Q: The target is a plasmid stabilization protein from an unclassified Dyadobacter, possibly one domain of it.

Target sequence: MVVLFVNRFRKDLKSVPQNVRKKVFDVIQKLEAAESLEKSGLDCRKMEGQKSHEHYYRIRIGDWRIGVEYIHPDVTLLRVLSRGEIYKSFP

Starting nanobody, numbered sequentially along the chain: EVQLVESGGGLVQTGDSLRLSCAASGSTRIFYLMAWFRQAPGKQRELVARVDRRGRINYADFAKVRFTISRDTAKQTVYLQMSSLRPEDTAVYYCAVRGLLEDYWGQGTQVTVSS

Structure prediction before any mutation:
């Protein structure tokens, strides 16, 4: 798939621990190699309470979450937050 | 660390063409927005053109007709084809790349267009 990111994701990534940053890079490699989000082997779920035109998902990595917009074949990385914070701040 | 090397600048006459090249080396990361900027003496640096990983392109208004940006994703290289050059195109041309954590800039290549 094509992996994209926004400036807010870059700011988030600078704030996370180095071990989390490394895991995010591994996630990006898996996303690039995969045909679809569903076939990526990642723990990914659609965010609840969305409108029909909204395509927000979160990817779980330990105690952290990557908030994404998924419109095949594009995955746009929007946020990386702790599990508690993502439900307050994403989308 | 991403390193950017620009080439193809020089002294040309009004109406000539030039092709600028910028090769990105270093990290194996491929999450780039690649762009050309220019800065004339005493002026602010301004966008010329940019291209993303999907091949989506944006031009500044002054560049839309006369300049063409392209990229070779296999070589991690971006090009700027400049046609019908004018004295007002005289500037240092900078390559820029958007990485995952930081933006990177080249040292610039001088383009001088004489009457």
């Amino acid at each position: 798939m094509v992996v994209l990111f926004v400036n807010r994701f870059r700011k988030d990534l600078k704030s996370v621990p180095q071990n989390v940053r490394k895991k995010v890079f591994d996630v990006i490699q898996k996303l690039e190699a995969a045909e679809s989000l569903e076939k990526s082997g990642l723990d990914c779920r659609k965010m609840e309470g969305q409108k029909s035109h909204e395509h927000y998902y979160r990817i779980r990595i330990g105690d952290w979450r990557i908030g994404v917009e998924y419109i095949h074949p594009d995955v746009t990385l929007l946020r990386v937050l702790s599990r508690g914070e993502i439900y307050k701040s994403f989308p | 660390e991403v390193q950017l090397v620009e080439s193809g600048g020089g002294l040309v006459q009004t109406g000539d063409s030039l092709r600028l090249s910028c090769a990105a080396s270093g990290s194996t990361r491929i999450f780039y927005l690649m762009a050309w900027f220019r800065q004339a003496p005493g002026k602010q640096r301004e966008l010329v053109a940019r291209v993303d990983r999907r091949g989506r392109i944006n031009y500044a208004d002054f560049a839309k007709v006369r300049f063409t940006i392209s990229r070779d994703t296999a070589k991690q290289t971006v090009y700027l084809q400049m046609s019908s050059l004018r004295p007002e195109d005289t500037a240092v041309y900078y390559c820029a790349v958007r990485g995952l954590l930081e933006d990177y800039w080249g040292q610039g290549t001088q383009v001088t267009v004489s009457s």

All structures and effects described here come from computation, and none has been measured experimentally.

What happens when the nanobody takes two substitutions, arginine 53 to tyrosine and leucine 101 to aspartate?

A: The mutant ranks lower than the starting design, with no reliable binding pose. Arg53 in CDR2 originally forms a salt bridge with target Glu32, while Leu101 in CDR3 touches target Leu13 and Arg21 and makes a backbone hydrogen bond to Lys14. Losing either the positive charge or the nonpolar contact could be responsible.

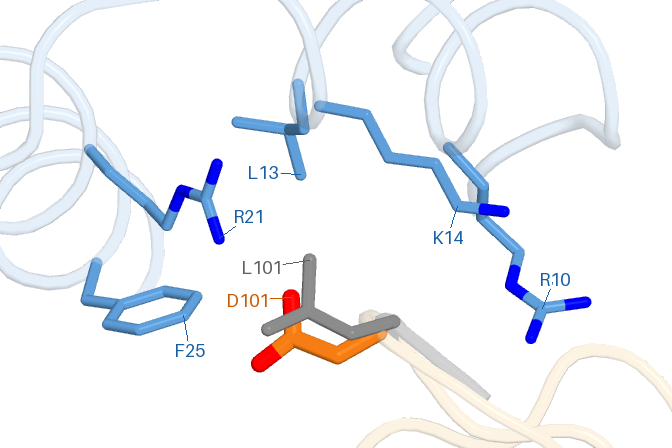
Leucine 101 to aspartate near target Leu13, Lys14 and Arg21, with the old side chain gray, the new one orange and target residues blue. The close-ups each come from a single predicted structure, whose polar contacts are dashed; the text goes by what most predictions agree on, which may be fewer bonds.

Q: What about arginine 53 to leucine with leucine 100 to methionine?

A: Predicted affinity falls, and the placement is uncertain. Leu100 in CDR3 normally nestles among target Phe5, Phe9, Leu13, Phe25 and Ile28. The more flexible methionine may suit this hydrophobic patch less well, but the Arg53 salt bridge is removed too.

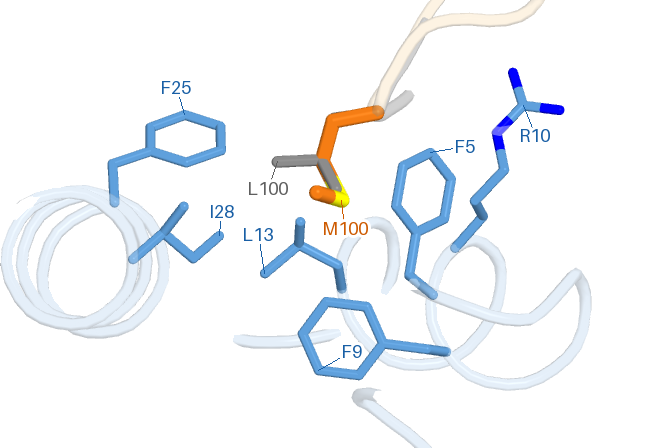
Leucine 100 to methionine among target Phe5, Phe9, Leu13, Phe25 and Ile28.

Q: And arginine 53 to leucine with glycine 99 to tyrosine?

A: This pair is computed to be unfavorable, again without a dependable pose. Gly99 hydrogen-bonds through its backbone to target Arg10, and a bulky ring might crowd that spot. All the mutants so far lack Arg53, which suggests its charge matters without proving it.

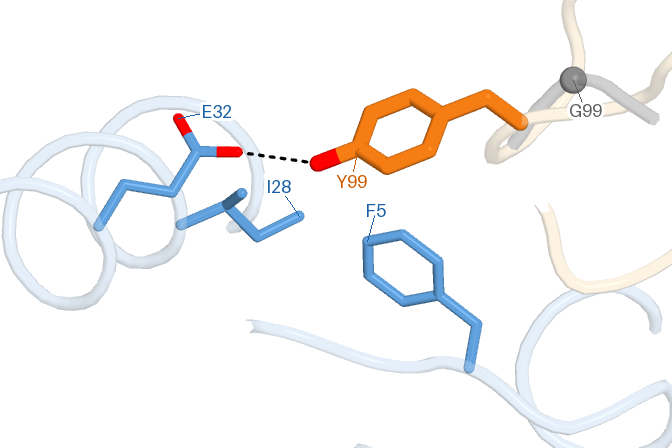
Glycine 99 to tyrosine near target Phe5, Ile28 and Glu32.

Q: What does arginine 29 to glycine do?

A: The ranking hardly changes. Arg29 in CDR1 only grazes target Gln29, and glycine makes no lasting contact. The nanobody's Ile30 picks up a contact with target Phe25 as Leu100 loses one, perhaps an even trade.

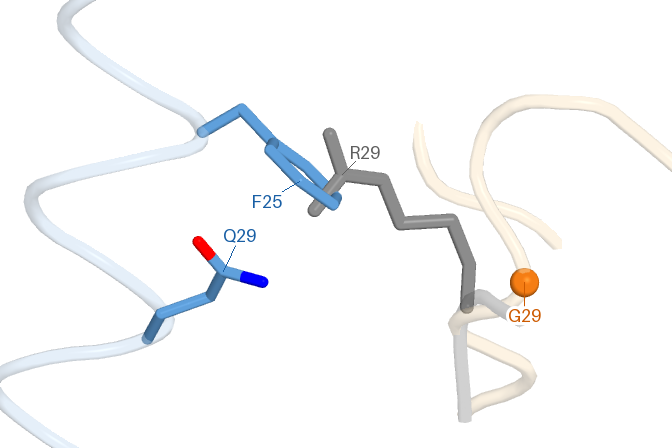
Arginine 29 to glycine near target Phe25 and Gln29.

Q: How does arginine 29 to tyrosine fare with arginine 98 to lysine?

A: Predicted affinity is about the same. Tyr29 finds no stable partner. Arg98 in CDR3 lies against target Phe5 and Arg10 and hydrogen-bonds to Asn7, whereas lysine keeps only the Arg10 contact. Both put a positive charge beside that positive target residue, so any repulsion probably persists.

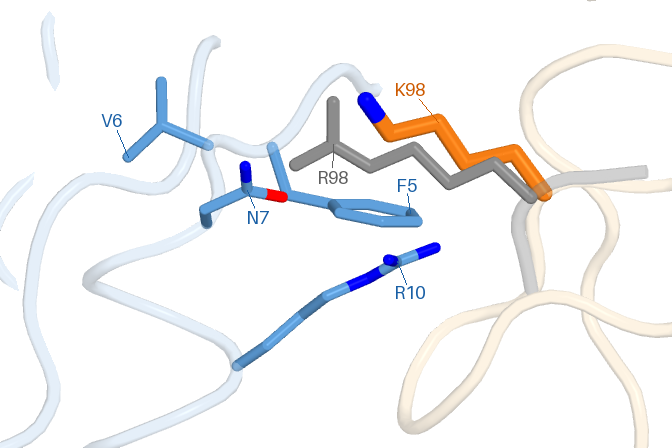
Arginine 98 to lysine near target Phe5, Asn7 and Arg10.

Q: What comes of phenylalanine 31 to tyrosine?

A: The substitution is computed to be roughly neutral. Neither ring at this CDR1 position engages the target consistently in this pose, so the added hydroxyl seems to have little to do. The nanobody's Arg98 stops resting against target Arg10, at no evident cost.

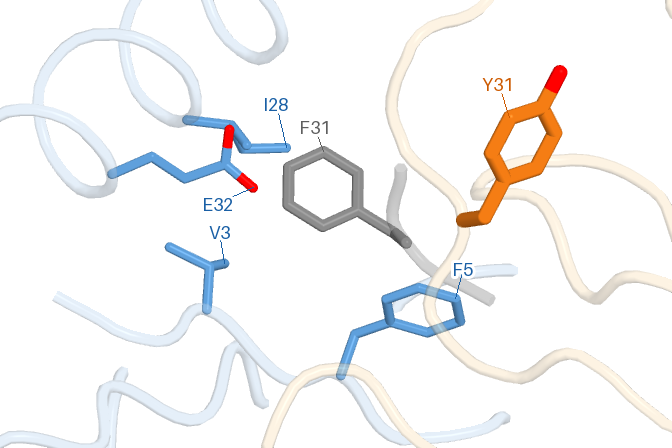
Phenylalanine 31 to tyrosine near target Val3, Phe5, Ile28 and Glu32.

Q: And phenylalanine 31 to alanine with arginine 56 to lysine?

A: This mutant ranks about level with the start. Neither position 31 nor position 56, in CDR2, holds the target before or after, which may explain the tolerance. Arg98 loses its hydrogen bond to target Asn7, so that bond appears dispensable.

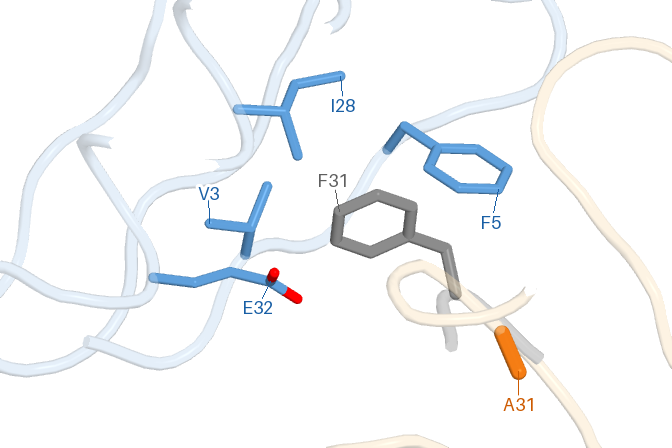
Phenylalanine 31 to alanine near target Val3, Phe5, Ile28 and Glu32.

Q: What follows from arginine 98 to leucine with glutamate 102 to aspartate?

A: Predicted affinity rises, making this the current lead. Leu98 gives up the arginine's contacts, while position 102 just brushes target Arg10 either way. The pose shifts: the nanobody's Arg50 replaces Arg54 in the salt bridge to target Asp74, and Arg54 settles against target Glu32 and Ala33. Leu101 lets go of target Leu13 and Lys14. Relief of the repulsion near Arg10 is a plausible cause, though the two substitutions cannot be separated.

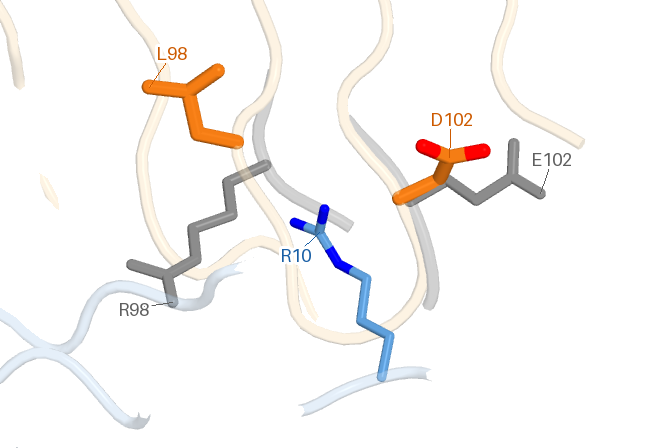
Arginine 98 to leucine and glutamate 102 to aspartate beside target Arg10, with the old binder overlaid on the new pose.

Q: Building on that, what about arginine 56 to leucine with leucine 101 to asparagine?

A: The pair is expected to enhance affinity, and both substitutions join the current lead. Arg56 leans on target Met1, whereas Leu56 only skims Val2. Position 101 has just a glancing contact with target Arg10 before and after. These contacts do not explain the gain.

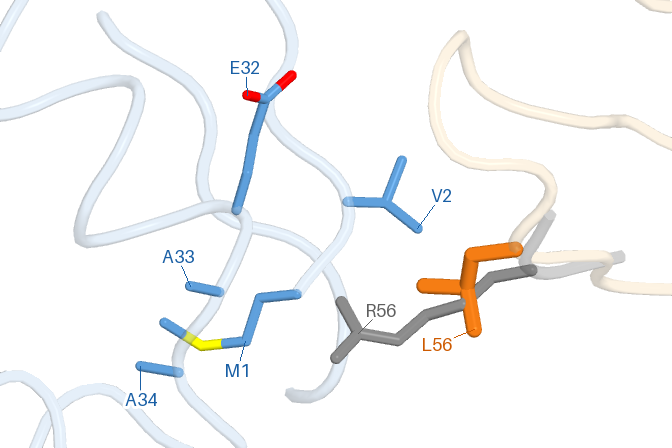
Arginine 56 to leucine near target Met1, Val2 and Glu32.

Q: What is the effect of arginine 54 to phenylalanine with aspartate 103 to proline?

A: Predicted affinity falls sharply, and no trustworthy pose emerges. In the current lead, Arg54 lies along target Glu32 and hydrogen-bonds to the backbones of Met1 and Glu32, while Asp103 in CDR3 forms a salt bridge with target Arg10. Neither new side chain can make those bonds, and proline may also distort the loop.

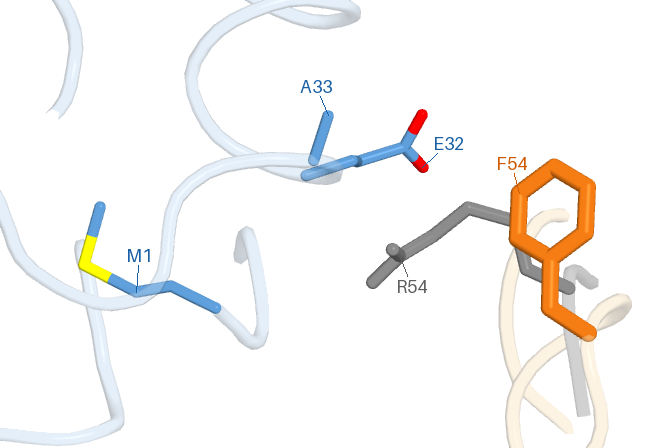
Arginine 54 to phenylalanine near target Met1, Glu32 and Ala33, overlaid on the earlier design's pose.

Q: How about glycine 99 to aspartate?

A: It ranks lower than the current lead. The backbone hydrogen bond to target Arg10 survives, Asp102 adds another, and the nanobody's Tyr32 and Leu98 reach target Phe5. However, Phe31, which now touches the target in the current lead, loses Phe5, Phe25 and Ile28. That lost hydrophobic contact probably outweighs the additions.

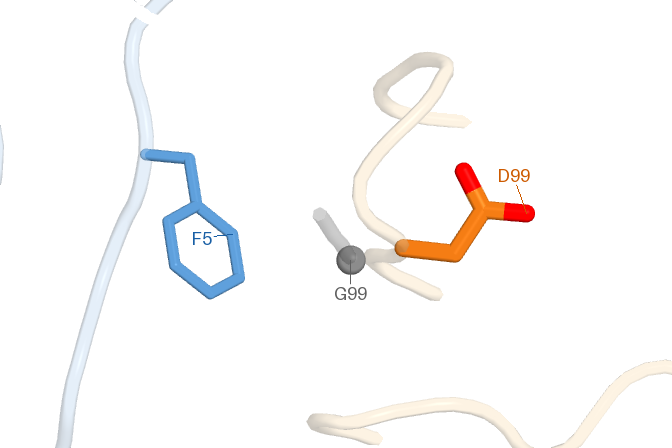
Glycine 99 to aspartate near target Phe5.

Q: And phenylalanine 31 to leucine with glycine 99 to serine?

A: These are expected to reduce affinity. Ser99 keeps the backbone bond to target Arg10. Phe31 spans target Phe5, Phe25, Ile28 and Gln29, but leucine reaches only Ile28. The smaller footprint is a likely cause, although serine may contribute.

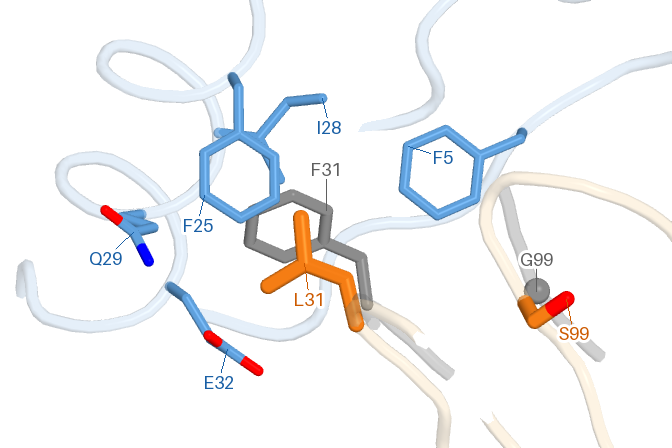
Phenylalanine 31 to leucine and glycine 99 to serine near target Phe5, Phe25, Ile28 and Gln29.

Q: What if phenylalanine 31 to leucine comes with leucine 100 to tryptophan?

A: Predicted affinity is much lower, and the model cannot settle on a pose. Phe31 and Leu100 share target Phe5, Phe25 and Ile28, so both substitutions disturb the same patch. Tryptophan may be too large for the space Leu100 fills, while Leu31 probably covers too little.

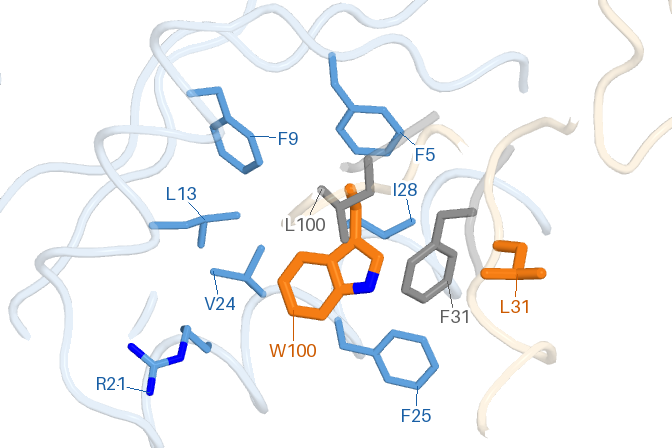
Leucine 100 to tryptophan and phenylalanine 31 to leucine near target Phe5, Phe9, Leu13, Phe25 and Ile28.

Q: What about isoleucine 30 to methionine with aspartate 103 to glutamate?

A: The mutant ranks far lower, with its placement unresolved. Ile30 makes only marginal contact with target Phe25, while Asp103 pairs with target Arg10. Glutamate keeps the charge, but its extra length may misalign the salt bridge. Methionine could equally unsettle CDR1 beside Phe31.

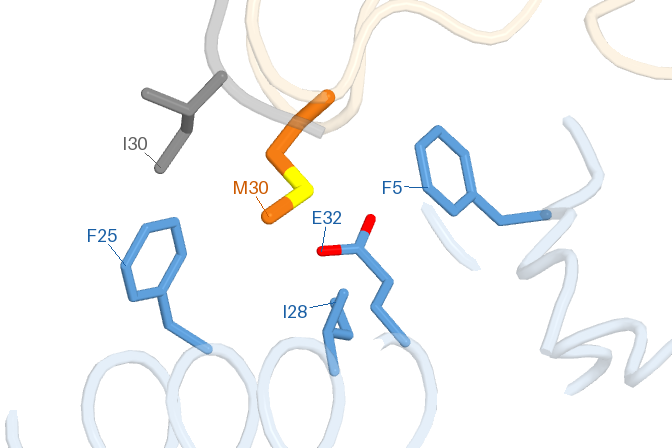
Isoleucine 30 to methionine near target Phe5, Phe25 and Ile28.

Q: How does phenylalanine 31 to isoleucine do alone?

A: It is computed to be strongly unfavorable. Isoleucine keeps none of the ring's contacts, and Arg50 leaves target Val2. Tyr32 moves against target Phe5 and Ile28, and Leu56 against Val2, evidently without compensating. Position 31 tolerates even alanine in the starting pose, so the ring seems to matter only once it engages the target.

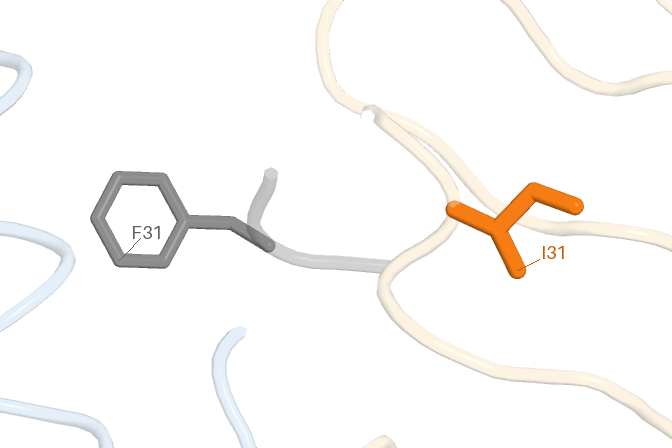
Phenylalanine 31 to isoleucine, with the old binder overlaid on the new pose and no target residue near enough to draw.

Q: And arginine 29 to serine?

A: Predicted affinity is higher, and Ser29 is carried into the current lead. Neither side chain has a persistent target contact, so the interface offers no direct explanation. Glycine here is neutral in the starting design, so simply removing arginine is not always enough.

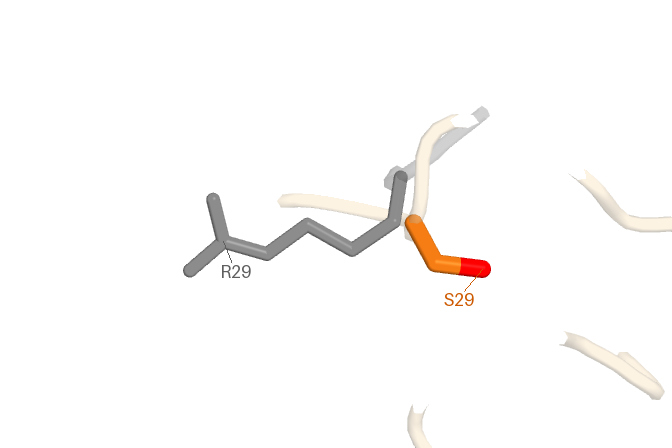
Arginine 29 to serine, with no target residue near enough to draw.

Q: What results from arginine 53 to lysine with glycine 99 to leucine?

A: A large drop in affinity is predicted, with no credible pose. Lysine keeps the charge but may not reproduce arginine's salt bridge to target Glu32. Leucine adds bulk where the Gly99 backbone meets target Arg10. Either could be at fault.

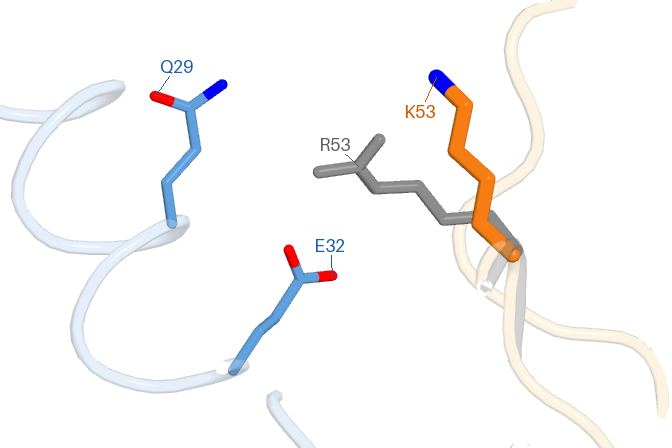
Arginine 53 to lysine near target Gln29 and Glu32, overlaid on the earlier design's pose.

Q: What about tyrosine 32 to phenylalanine with glycine 99 to aspartate?

A: This mutant ranks higher and becomes the current lead. Position 32 in CDR1 stays out of regular contact, Asp99 keeps the backbone bond to target Arg10, and Leu100 loses target Phe9. Phe31 holds its contacts, unlike in the earlier Asp99 mutant. Phe32, or the Ser29 now present, may help the loops accommodate aspartate, but neither is isolated as the cause.

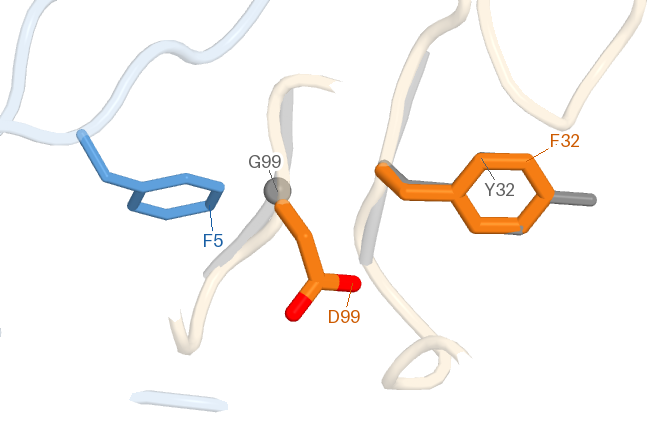
Glycine 99 to aspartate and tyrosine 32 to phenylalanine near target Phe5.

Q: Which design is best overall?

A: That last mutant, which ranks far higher than the start and has a confidently predicted interface. It carries Ser29, Phe32, Leu56, Leu98, Asp99, Asn101 and Asp102.

Final sequence: EVQLVESGGGLVQTGDSLRLSCAASGSTSIFFLMAWFRQAPGKQRELVARVDRRGLINYADFAKVRFTISRDTAKQTVYLQMSSLRPEDTAVYYCAVLDLNDDYWGQGTQVTVSS

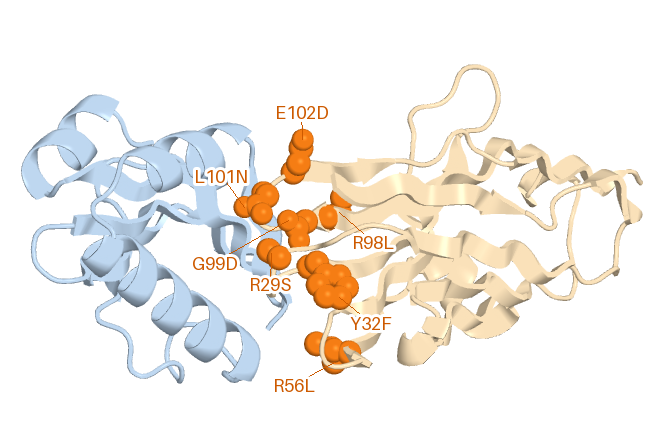
The final complex, with the target pale blue, the binder pale orange and side chains that differ from the start as orange spheres.

Q: What does this target want from a binder?

A: The predictions favor hydrophobic cover for target Phe5, Leu13, Phe25 and Ile28, supplied by an aromatic ring at binder position 31 and a leucine at 100. Around that patch they favor complementary charges: Arg50 against target Asp74, Arg53 against Glu32 and Asp103 against Arg10. Binder Arg54 adds hydrogen bonds to the target backbone, and the backbones of positions 99 and 100 also hold Arg10.

They disfavor an aliphatic replacement for Phe31 once it is engaged and, more tentatively, a positive charge at 98 beside target Arg10. Replacing Arg53, Arg54, Leu100 or Asp103, or adding bulk at 99, accompanies lower predicted affinity every time, though always alongside another substitution. Aspartate at 99 is favored only in the design that also has Ser29 and Phe32, where Phe31 stays against the target.